The target is an ANTAR domain-containing protein from Mycobacterium.

Target sequence: MNRPGEKFVAKSPEAADIDAAAAELLDGYSKEMTTTKRLKWITAAAAVHIPAVSHAGITLITHRGVIRSVAASDVDSLVIDNIAQRYLQGPCFEVPKQQRIWRVDDVNSETRWPVFTQEVLSQTSVRSMLSIQLFGHSNGGAVLNLYAEHPNAFDEQTEEISLTFAAHAALAIETDRRTRARREPLVDRDLIAQATGVLMERFNIDASAAFVLLTQLSGKYRQVLPETANRVLNTNAT

Starting minibinder sequence: SSSSSSSSSKFRRLLKELLSLIHARAQGKPVDEDELYEVAFEALKIALARYSGSMSSEEIDKKVKKLIKKAEKLMKKAQ

Predicted starting complex, target first:
């Protein structure tokens, strides 16, 4: 099945195709490009230029086990993320504090995630996978997923190219996280958490009740939560 | 017979060290961003040159060895 907008060069993979892949990746590091666009550029380039790879995607996972697809190259990558979320199985649920690589040489014989692999076999043409942890910590993690429609697609050389794409994806995410940490969206989340803590202590209530109270105050003042949180914190500021 | 195999093994080591540097930076260690991007871009150029055959095995070994030393310096500075 041909995808719209995809360009196929009819000649064998040669230096020109590889040079084009390098140019696409280097363009993806433009300062003007948003992180979402840069990540989509990386996974699209991976699905086009890494030998045998047909689909790619990046999966974020929270500490509560909620996953979010953030650069699927196509619908098959999304289907696999949905399978992983639905059955709570797959490489993204193995994300520890350490860097990890999970290679599935043959989905048909993989035993680590039996329901996940059964559903991948029934719903997709994917037969081998490579998943590379981009980062992981107690608050969540990120995984680059690469998929091939043949078993044993990830030999040593293919894995090396895949690791290079993973490094660039990880760098893009880390750069964005540092930039956002200096900007208001993370401040809002921190304000809400701090205000929740202040209400817990002031009224001797648990975190759930404190958040409900903050939400009720937000409704009373007709303000978004971060504004109400800031008001709570300023009332306590001596 | 062994020099081809040796350069491939060193390149894989470089990529693992690059990922370790990115991980260390994500954990808050002071890894210089410009130098980290340079290592990442040079590693990409090498990976692509290996597939195109545009760079000799000897040239690849030299560049990889230099980049490993740079990555190790970055990690040491971050401590």
């Amino acid at each position: 099945m041909n995808r719209p907008g995809e360009k196929f060069v009819a000649k064998s993979p040669e230096a020109a195709d590889i040079d084009a892949a390098a140019a696409e990746l280097l363009d993806g590091y433009s300062k003007e490009m948003t992180t979402t666009k840069r990540l989509k550029w990386i996974t699209a380039a991976a699905a086009v230029h890494i030998p045998a790879v047909s689909h790619a995607g990046i999966t974020l996972i929270t500490h509560r086990g909620v996953i979010r697809s953030v650069a699927a190259s196509d619908v098959d990558s999304l289907v696999i993320d949905n399978i992983a979320q639905r059955y709570l199985q797959g490489p993204c649920f193995e994300v520890p504090k350490q860097q990890r690589i999970w290679r599935v040489d043959d989905v048909n014989s993989e035993t680590r995630w039996p329901v996940f692999t059964q559903e991948v076999l029934s719903q997709t043409s994917v037969r081998s996978m490579l998943s590379i942890q981009l980062f992981g910590h107690s608050n969540g993690g990120a995984v680059l997923n690469l998929y091939a429609e043949h078993p044993n697609a990830f030999d040593e050389q293919t894995e090396e190219i895949s690791l290079t794409f993973a490094a660039h994806a990880a760098l893009a995410i880390e750069t964005d996280r540092r930039t956002r940490a200096r900007r208001e969206p993370l401040v809002d989340r921190d304000l809400i958490a701090q205000a929740t803590g202040v209400l817990m202590e002031r009224f001797n209530i648990d975190a759930s009740a404190a958040f409900v109270l903050l939400t009720q105050l937000s409704g009373k003042y007709r303000q978004v939560l971060p504004e109400t949180a800031n008001r709570v914190l300023n009332t306590n500021a001596t | 017979s062994s020099s081809s195999s040796s350069s491939s093994s060193k390149f894989r080591r470089l990529l693992k060290e690059l990922l370790s540097l990115i991980h260390a930076r994500a954990q808050g260690k002071p890894v210089d961003e410009d130098e980290l991007y340079e290592v990442a871009f040079e590693a990409l150029k090498i990976a692509l040159a290996r597939y195109s055959g545009s760079m000799s095995s000897e040239e690849i070994d030299k560049k990889v060895k230099k980049l490993i030393k740079k990555a190790e310096k970055l990690m040491k500075k971050a401590q």

All structures and effects on binding described here come from computed models of the complex, and none has been measured.

What does F41D do to the starting design?

Phe41, in the binder's second helix, rests against target Leu26, Tyr29 and His168. The mutant is disfavored by the calculation, so the starting sequence remains the working design. It cannot be placed reliably on the target, perhaps because a small, charged aspartate is a poor substitute for an aromatic ring on this largely nonpolar patch.

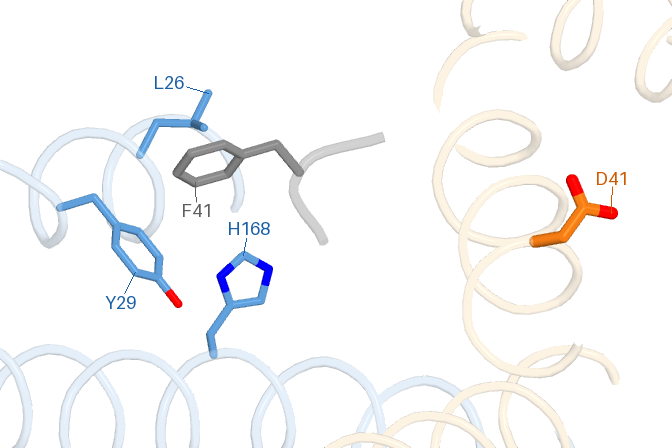
F41D is overlaid on the earlier pose, with the old side chain in gray, the new one in orange, and target Leu26, Tyr29 and His168 in blue. Here and below, any dashes link polar atoms that lie close in one sampled model; the description keeps to bonds found in a majority of the models.

How does R25M fare?

Arg25, in the binder's first helix, lies against target Glu174 and Arg178, close to the latter's positive charge. The calculation strongly favors this mutant, which becomes the working design. Methionine keeps both neighbors, while binder Glu33 gains a salt bridge to target Arg178 and binder Phe11 reaches target Thr164. Removing the repulsion probably leaves Arg178 freer to pair with an acidic side chain.

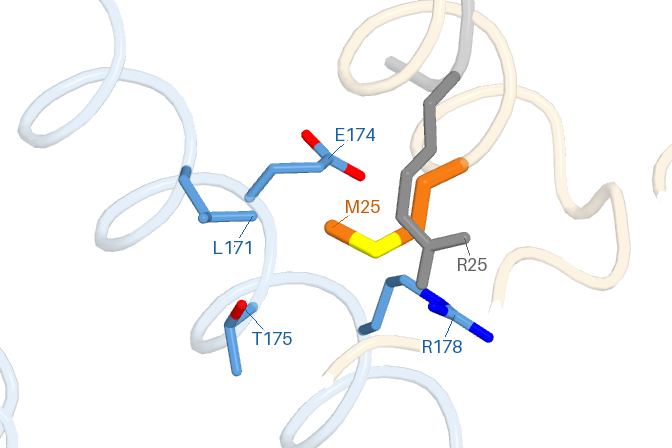
R25M is shown with target Leu171, Glu174, Thr175 and Arg178.

What happens when F11W enlarges an aromatic ring in the first helix?

Binder Phe11 touches target Glu160 and Thr164. This mutation is disfavored and is dropped. Tryptophan keeps the Glu160 contact but loses Thr164, although binder Tyr51 gains a hydrogen bond to target Thr158. The larger ring may fit less snugly against the target helix.

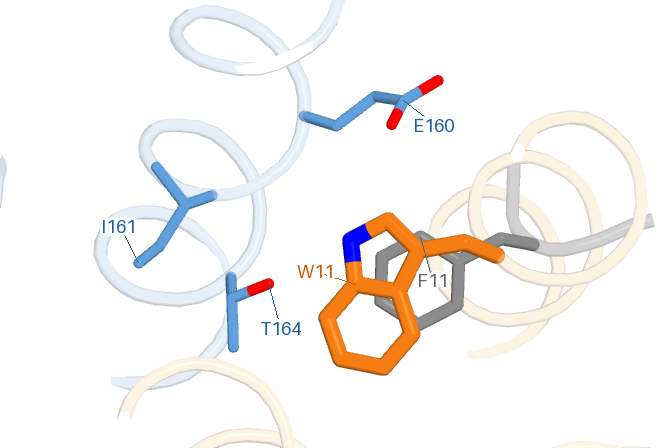
F11W appears beside target Glu160, Ile161 and Thr164.

What about R12L together with F41Y?

Binder Arg12 forms a salt bridge with target Glu159 and leans on Glu160, while binder Phe41 now meets target Leu25, Leu26 and His168. The pair is strongly disfavored by the calculation and is set aside. No dependable bound arrangement emerges. Leucine cannot pair with an acid, and tyrosine brings a hydroxyl to a greasy patch, so either mutation or both could be responsible.

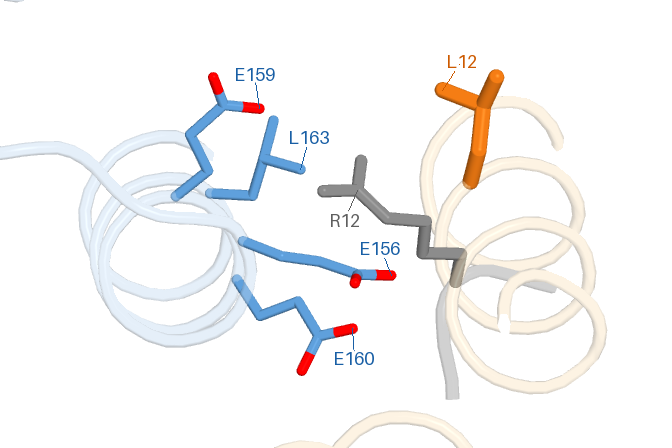
R12L is superimposed on the earlier pose near target Glu156, Glu159, Glu160 and Leu163.

How does the design respond to L15Q with K29S?

Binder Leu15, in the first helix, sits against target Leu163 and Thr164, while Lys29, in a binder loop, only grazes target Arg178. The calculation is about indifferent, and the working design stands. Gln15 hydrogen-bonds to Thr164 and the backbone of target Glu160, and Ser29 stays peripheral. Losses elsewhere, including binder Arg12's salt bridge to target Glu159, may offset the new bonds.

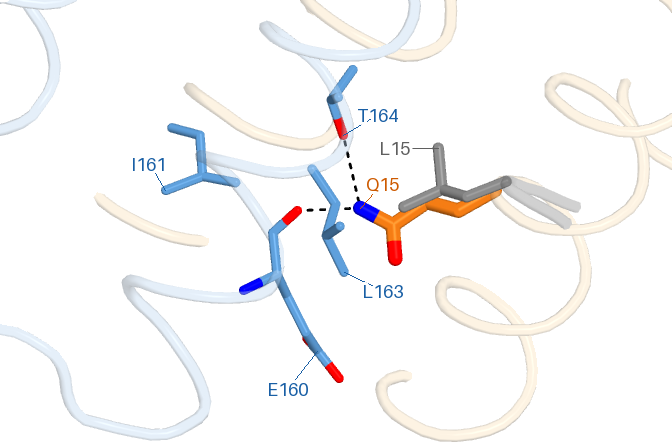
L15Q is drawn with target Glu160, Ile161, Leu163 and Thr164.

What is the effect of L48P?

Leu48, in the binder's second helix, makes a hydrophobic contact with target Ile18. The calculation strongly disfavors the mutant, and it is not kept. Its position on the target becomes uncertain. Proline lacks the backbone amide hydrogen that a helix uses for bonding, so it probably distorts this segment as well as removing the leucine side chain.

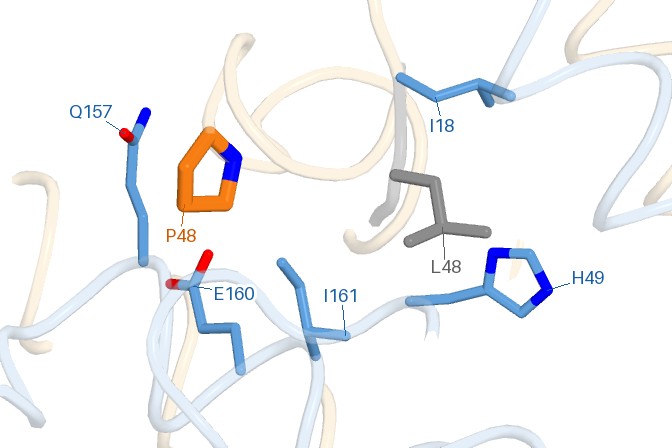
L48P is laid over the earlier pose beside target Ile18, His49 and Ile161.

What comes of changing neighboring leucines with L18Q and L19M?

Both belong to the binder's first helix and touch target Ala167. This mutant is strongly favored and becomes the working design, with R25M retained. Gln18 stays on Ala167, while Met19 meets target Ala170. Binder Ile22 gains target Phe135, and binder Arg12 adds a contact with target Leu163 and a hydrogen bond to the Glu156 backbone, though binder Phe11 and Leu15 lose target Thr164. The flexible side chains may let the helix settle better, but neither mutation can be credited alone.

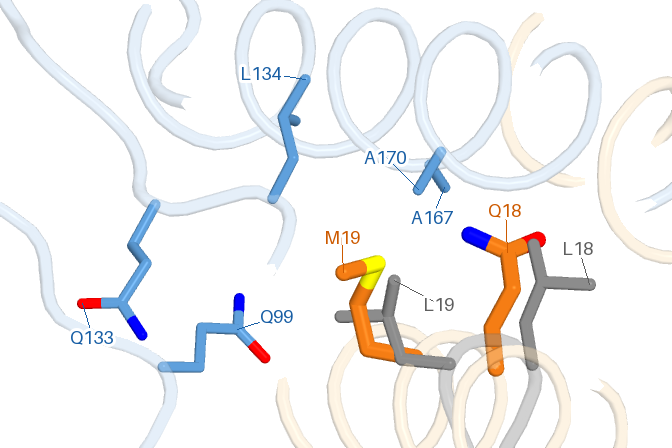
L18Q and L19M are shown with target Gln99, Gln133, Leu134, Ala167 and Ala170.

What does A49K bring to the second helix?

Binder Ala49 makes only glancing contact with target Ile18. The mutant is neither favored nor disfavored, so alanine stays. Lysine lies along Ile18 and forms a salt bridge with target Asp19, but binder Arg50 loses a backbone hydrogen bond with target Gln157. A salt bridge at the edge of an interface may add little, since water competes for both charges.

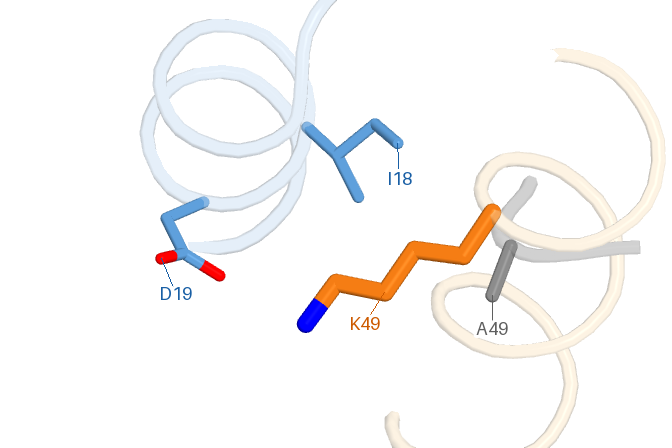
A49K appears next to target Ile18 and Asp19.

And a lysine in a loop, with S54K?

Binder Ser54 just brushes target Ile18. The calculation sees little difference, and the mutation is not adopted. Lysine extends toward target Phe8, Ala15 and Ile18 but only skims them, suggesting that this position is too peripheral for it to gain a hold.

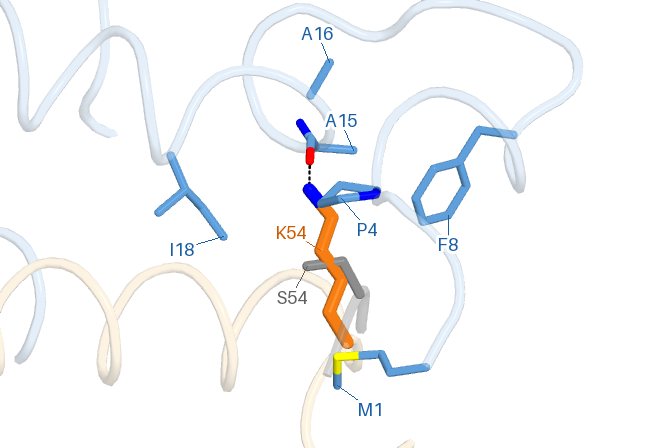
S54K is drawn with target residues including Phe8, Ala15 and Ile18.

How does A49K behave when combined with S20E?

Ser20, in the binder's first helix, has no consistent target partner, and binder Ala49 lightly touches target Ile18. The pair comes out about level with the working design, which is retained. Glu20 also finds no lasting partner, and Lys49 again meets target Ile18 and Asp19. Since A49K alone behaves similarly, the glutamate appears to contribute little.

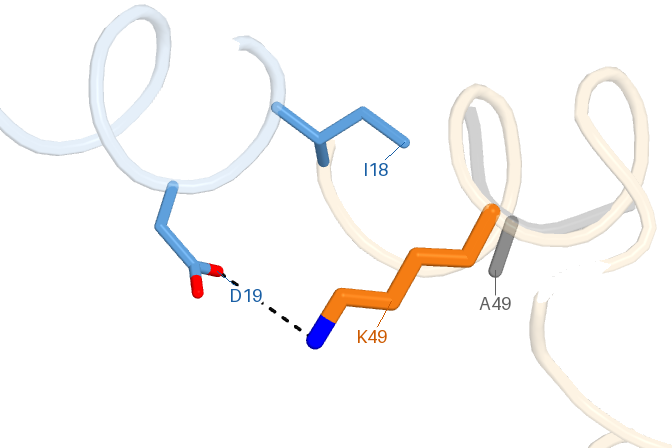
A49K from the double mutant is shown with target Ile18 and Asp19.

What follows from the hydrophobic swaps F11L and L44M?

Binder Phe11 rests on target Glu160, and Leu44, in the binder's second helix, nestles among target Leu25, Thr164 and Phe165. Strongly disfavored by the calculation, the mutant is discarded. The model gives it no trustworthy placement. Both replacements are nonpolar, which suggests that shape matters at one or both positions.

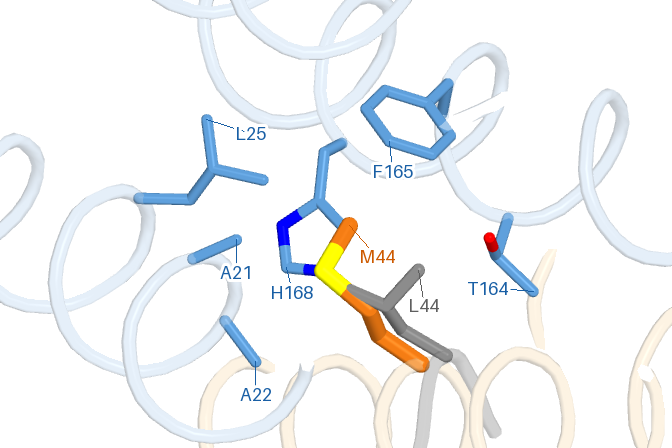
L44M appears among target Leu25, Thr164, Phe165 and His168.

What if F11Y is paired with K45W?

Binder Phe11 contacts target Glu160, while Lys45, in the binder's second helix, stretches across target Ile18 and Ala22. The calculation disfavors the combination by a wide margin, and neither mutation is kept. Tyr11 adds a hydrogen bond to target Thr164, but Trp45 retains only Ala22, and binder Arg12 loses its hydrogen bond to target Glu156 and its contact with Leu163. Added bulk at either site may disturb the seating of the helices.

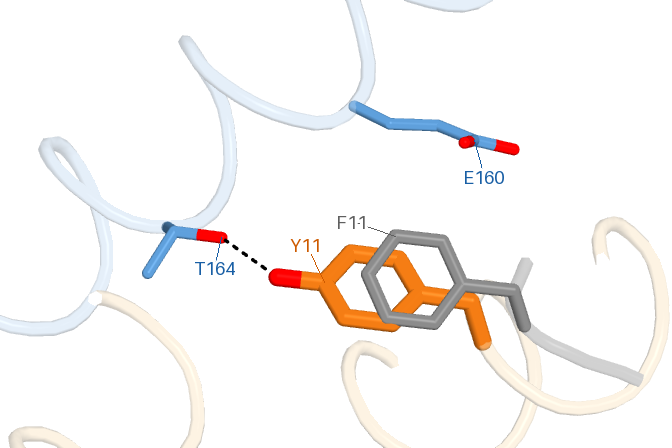
F11Y is shown beside target Glu160 and Thr164.

How do F11M and L48I fare together?

Binder Phe11 lies on target Glu160, and binder Leu48 spans target Ile18 and Ile161. This mutant is disfavored, leaving the working design unchanged. Met11 has no persistent target contact, and Ile48 keeps Ile18 but trades Ile161 for target His49. The cost could come from the missing ring, from isoleucine's branching near the backbone, or from both.

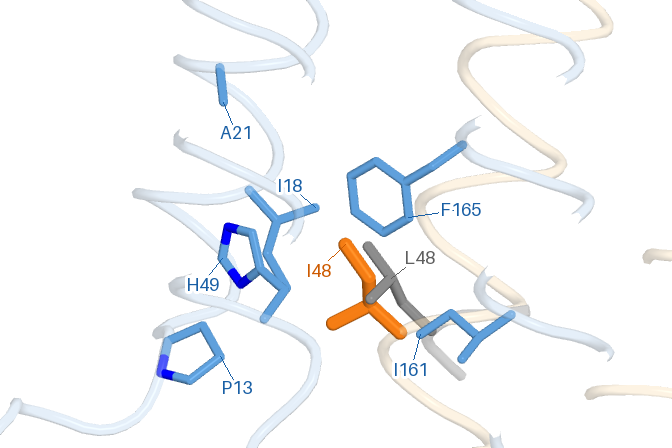
L48I is drawn with target Ile18, His49, Ile161 and Phe165.

What does the calculation make of Y51A?

Tyr51, near the end of the binder's second helix, presses against target Pro51 and Ile161. The mutation is disfavored, so tyrosine stays. Alanine scarcely reaches target Gln157 and Ile161, and distant contacts also lapse, including that of binder His23 with target Phe135. The ring probably helps steady the binder by covering a surface that a methyl group cannot.

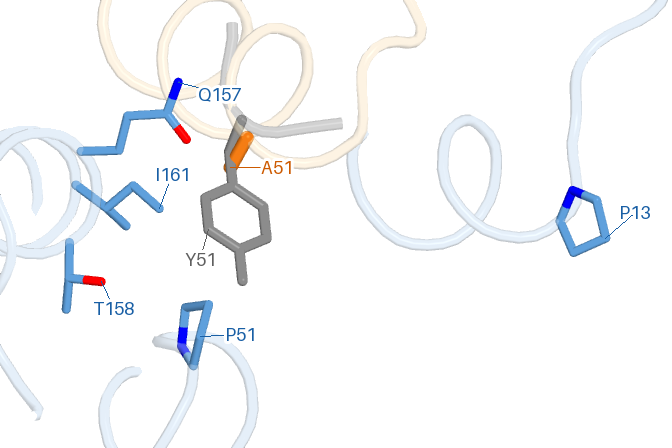
Y51A appears with target Pro13, Pro51, Gln157, Thr158 and Ile161.

And one position further along, what does S52A do?

Binder Ser52 has only faint contact with target Pro13 and Ile18. The mutant is strongly disfavored and is not carried forward. The binder adopts a different pose, in which Ala52 has no regular partner on the target. Serine's sparse contacts do not explain so large an effect.

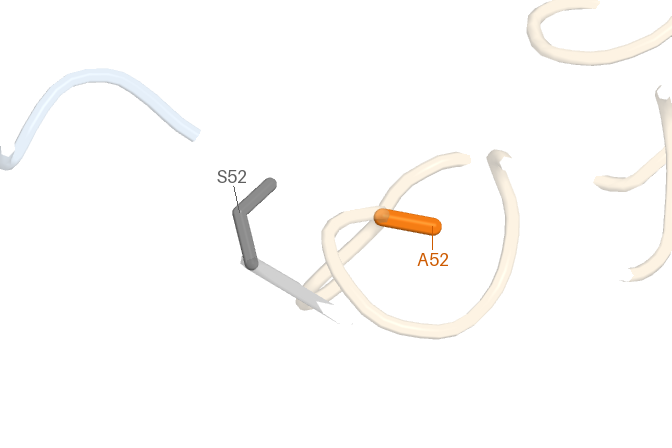
S52A is shown with the old binder laid onto the new pose and no target residue near enough to draw.

What happens with F41Y and L44S in the same helix?

Binder Phe41 now only brushes target Ala22, Leu26 and His168, whereas binder Leu44 fits against target Leu25, Thr164 and Phe165. The calculation strongly disfavors this pair, and it is dropped. The pose shifts, leaving Tyr41 skimming His168 and Ser44 hardly reaching Thr164 and His168. Losing leucine's hydrophobic bulk is a plausible cause, but F41Y also occurs in another strongly disfavored mutant and may contribute.

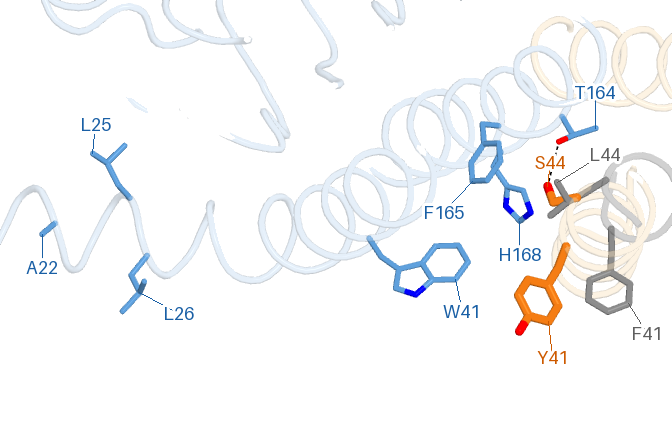
F41Y and L44S are drawn with target Leu25, Leu26, Thr164, Phe165 and His168.

How does A47T compare with the working design?

Ala47, in the binder's second helix, sits against target Ile161. The mutation is strongly disfavored by the calculation, and alanine is retained. Threonine keeps that contact and hydrogen-bonds to target Thr164, but binder Arg12 loses its bond to target Glu156 and its contact with Leu163, and binder Ile22 leaves target Phe135. A branched side chain may crowd this spot and displace the first helix.

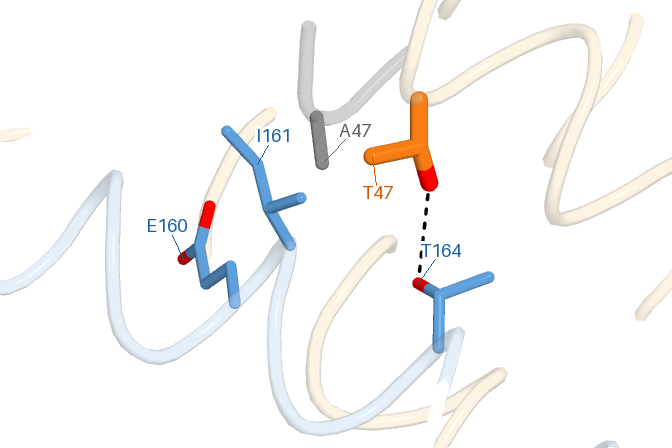
A47T appears beside target Glu160, Ile161 and Thr164.

Which design comes out best overall?

It carries L18Q, L19M and R25M, is strongly favored over the start, and has a confidently predicted interface.

Final sequence: SSSSSSSSSKFRRLLKEQMSLIHAMAQGKPVDEDELYEVAFEALKIALARYSGSMSSEEIDKKVKKLIKKAEKLMKKAQ

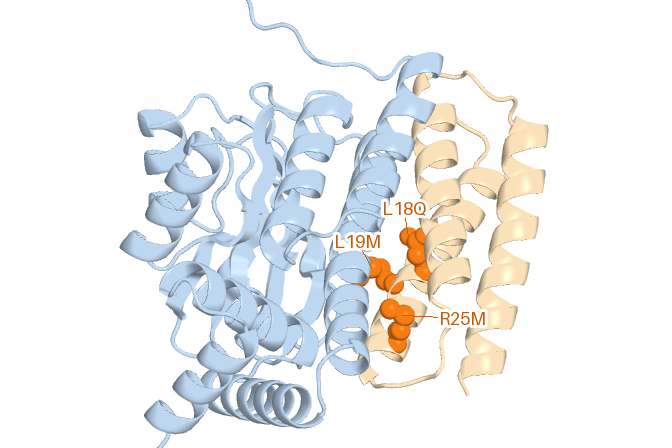
The final complex is shown with the target in pale blue, the binder in pale orange, and the side chains from L18Q, L19M and R25M as orange spheres.

What does this target want from a binder?

The predictions favor two helices with a largely nonpolar center and complementary charges at the ends. Binder Arg12 and Arg50 face the acidic patch of target Glu159 and Glu160. At the other end, binder Glu33 pairs with target Arg178, beside which neutral Met25 is preferred to arginine. Binder Gln18 and Met19, favored as a pair, join Ile22 in covering target Ala167 and Ala170.

On the binder's second helix, the models place Leu36 and Tyr37 on target Leu171. They favor keeping leucines at binder positions 44 and 48, against target Leu25 and Ile18 respectively, with a small alanine at 47 and a large ring at 51 against target Ile161. Binder Phe11, Phe41 and Ser52 are also best retained, though the evidence for Leu44 comes only from double mutants.

The predictions argue against a positive charge beside target Arg178, an acid at binder position 41, proline at 48, and extra bulk at 11 or 47. An added hydrogen bond or salt bridge does not by itself improve predicted binding, especially when existing contacts are lost along the way.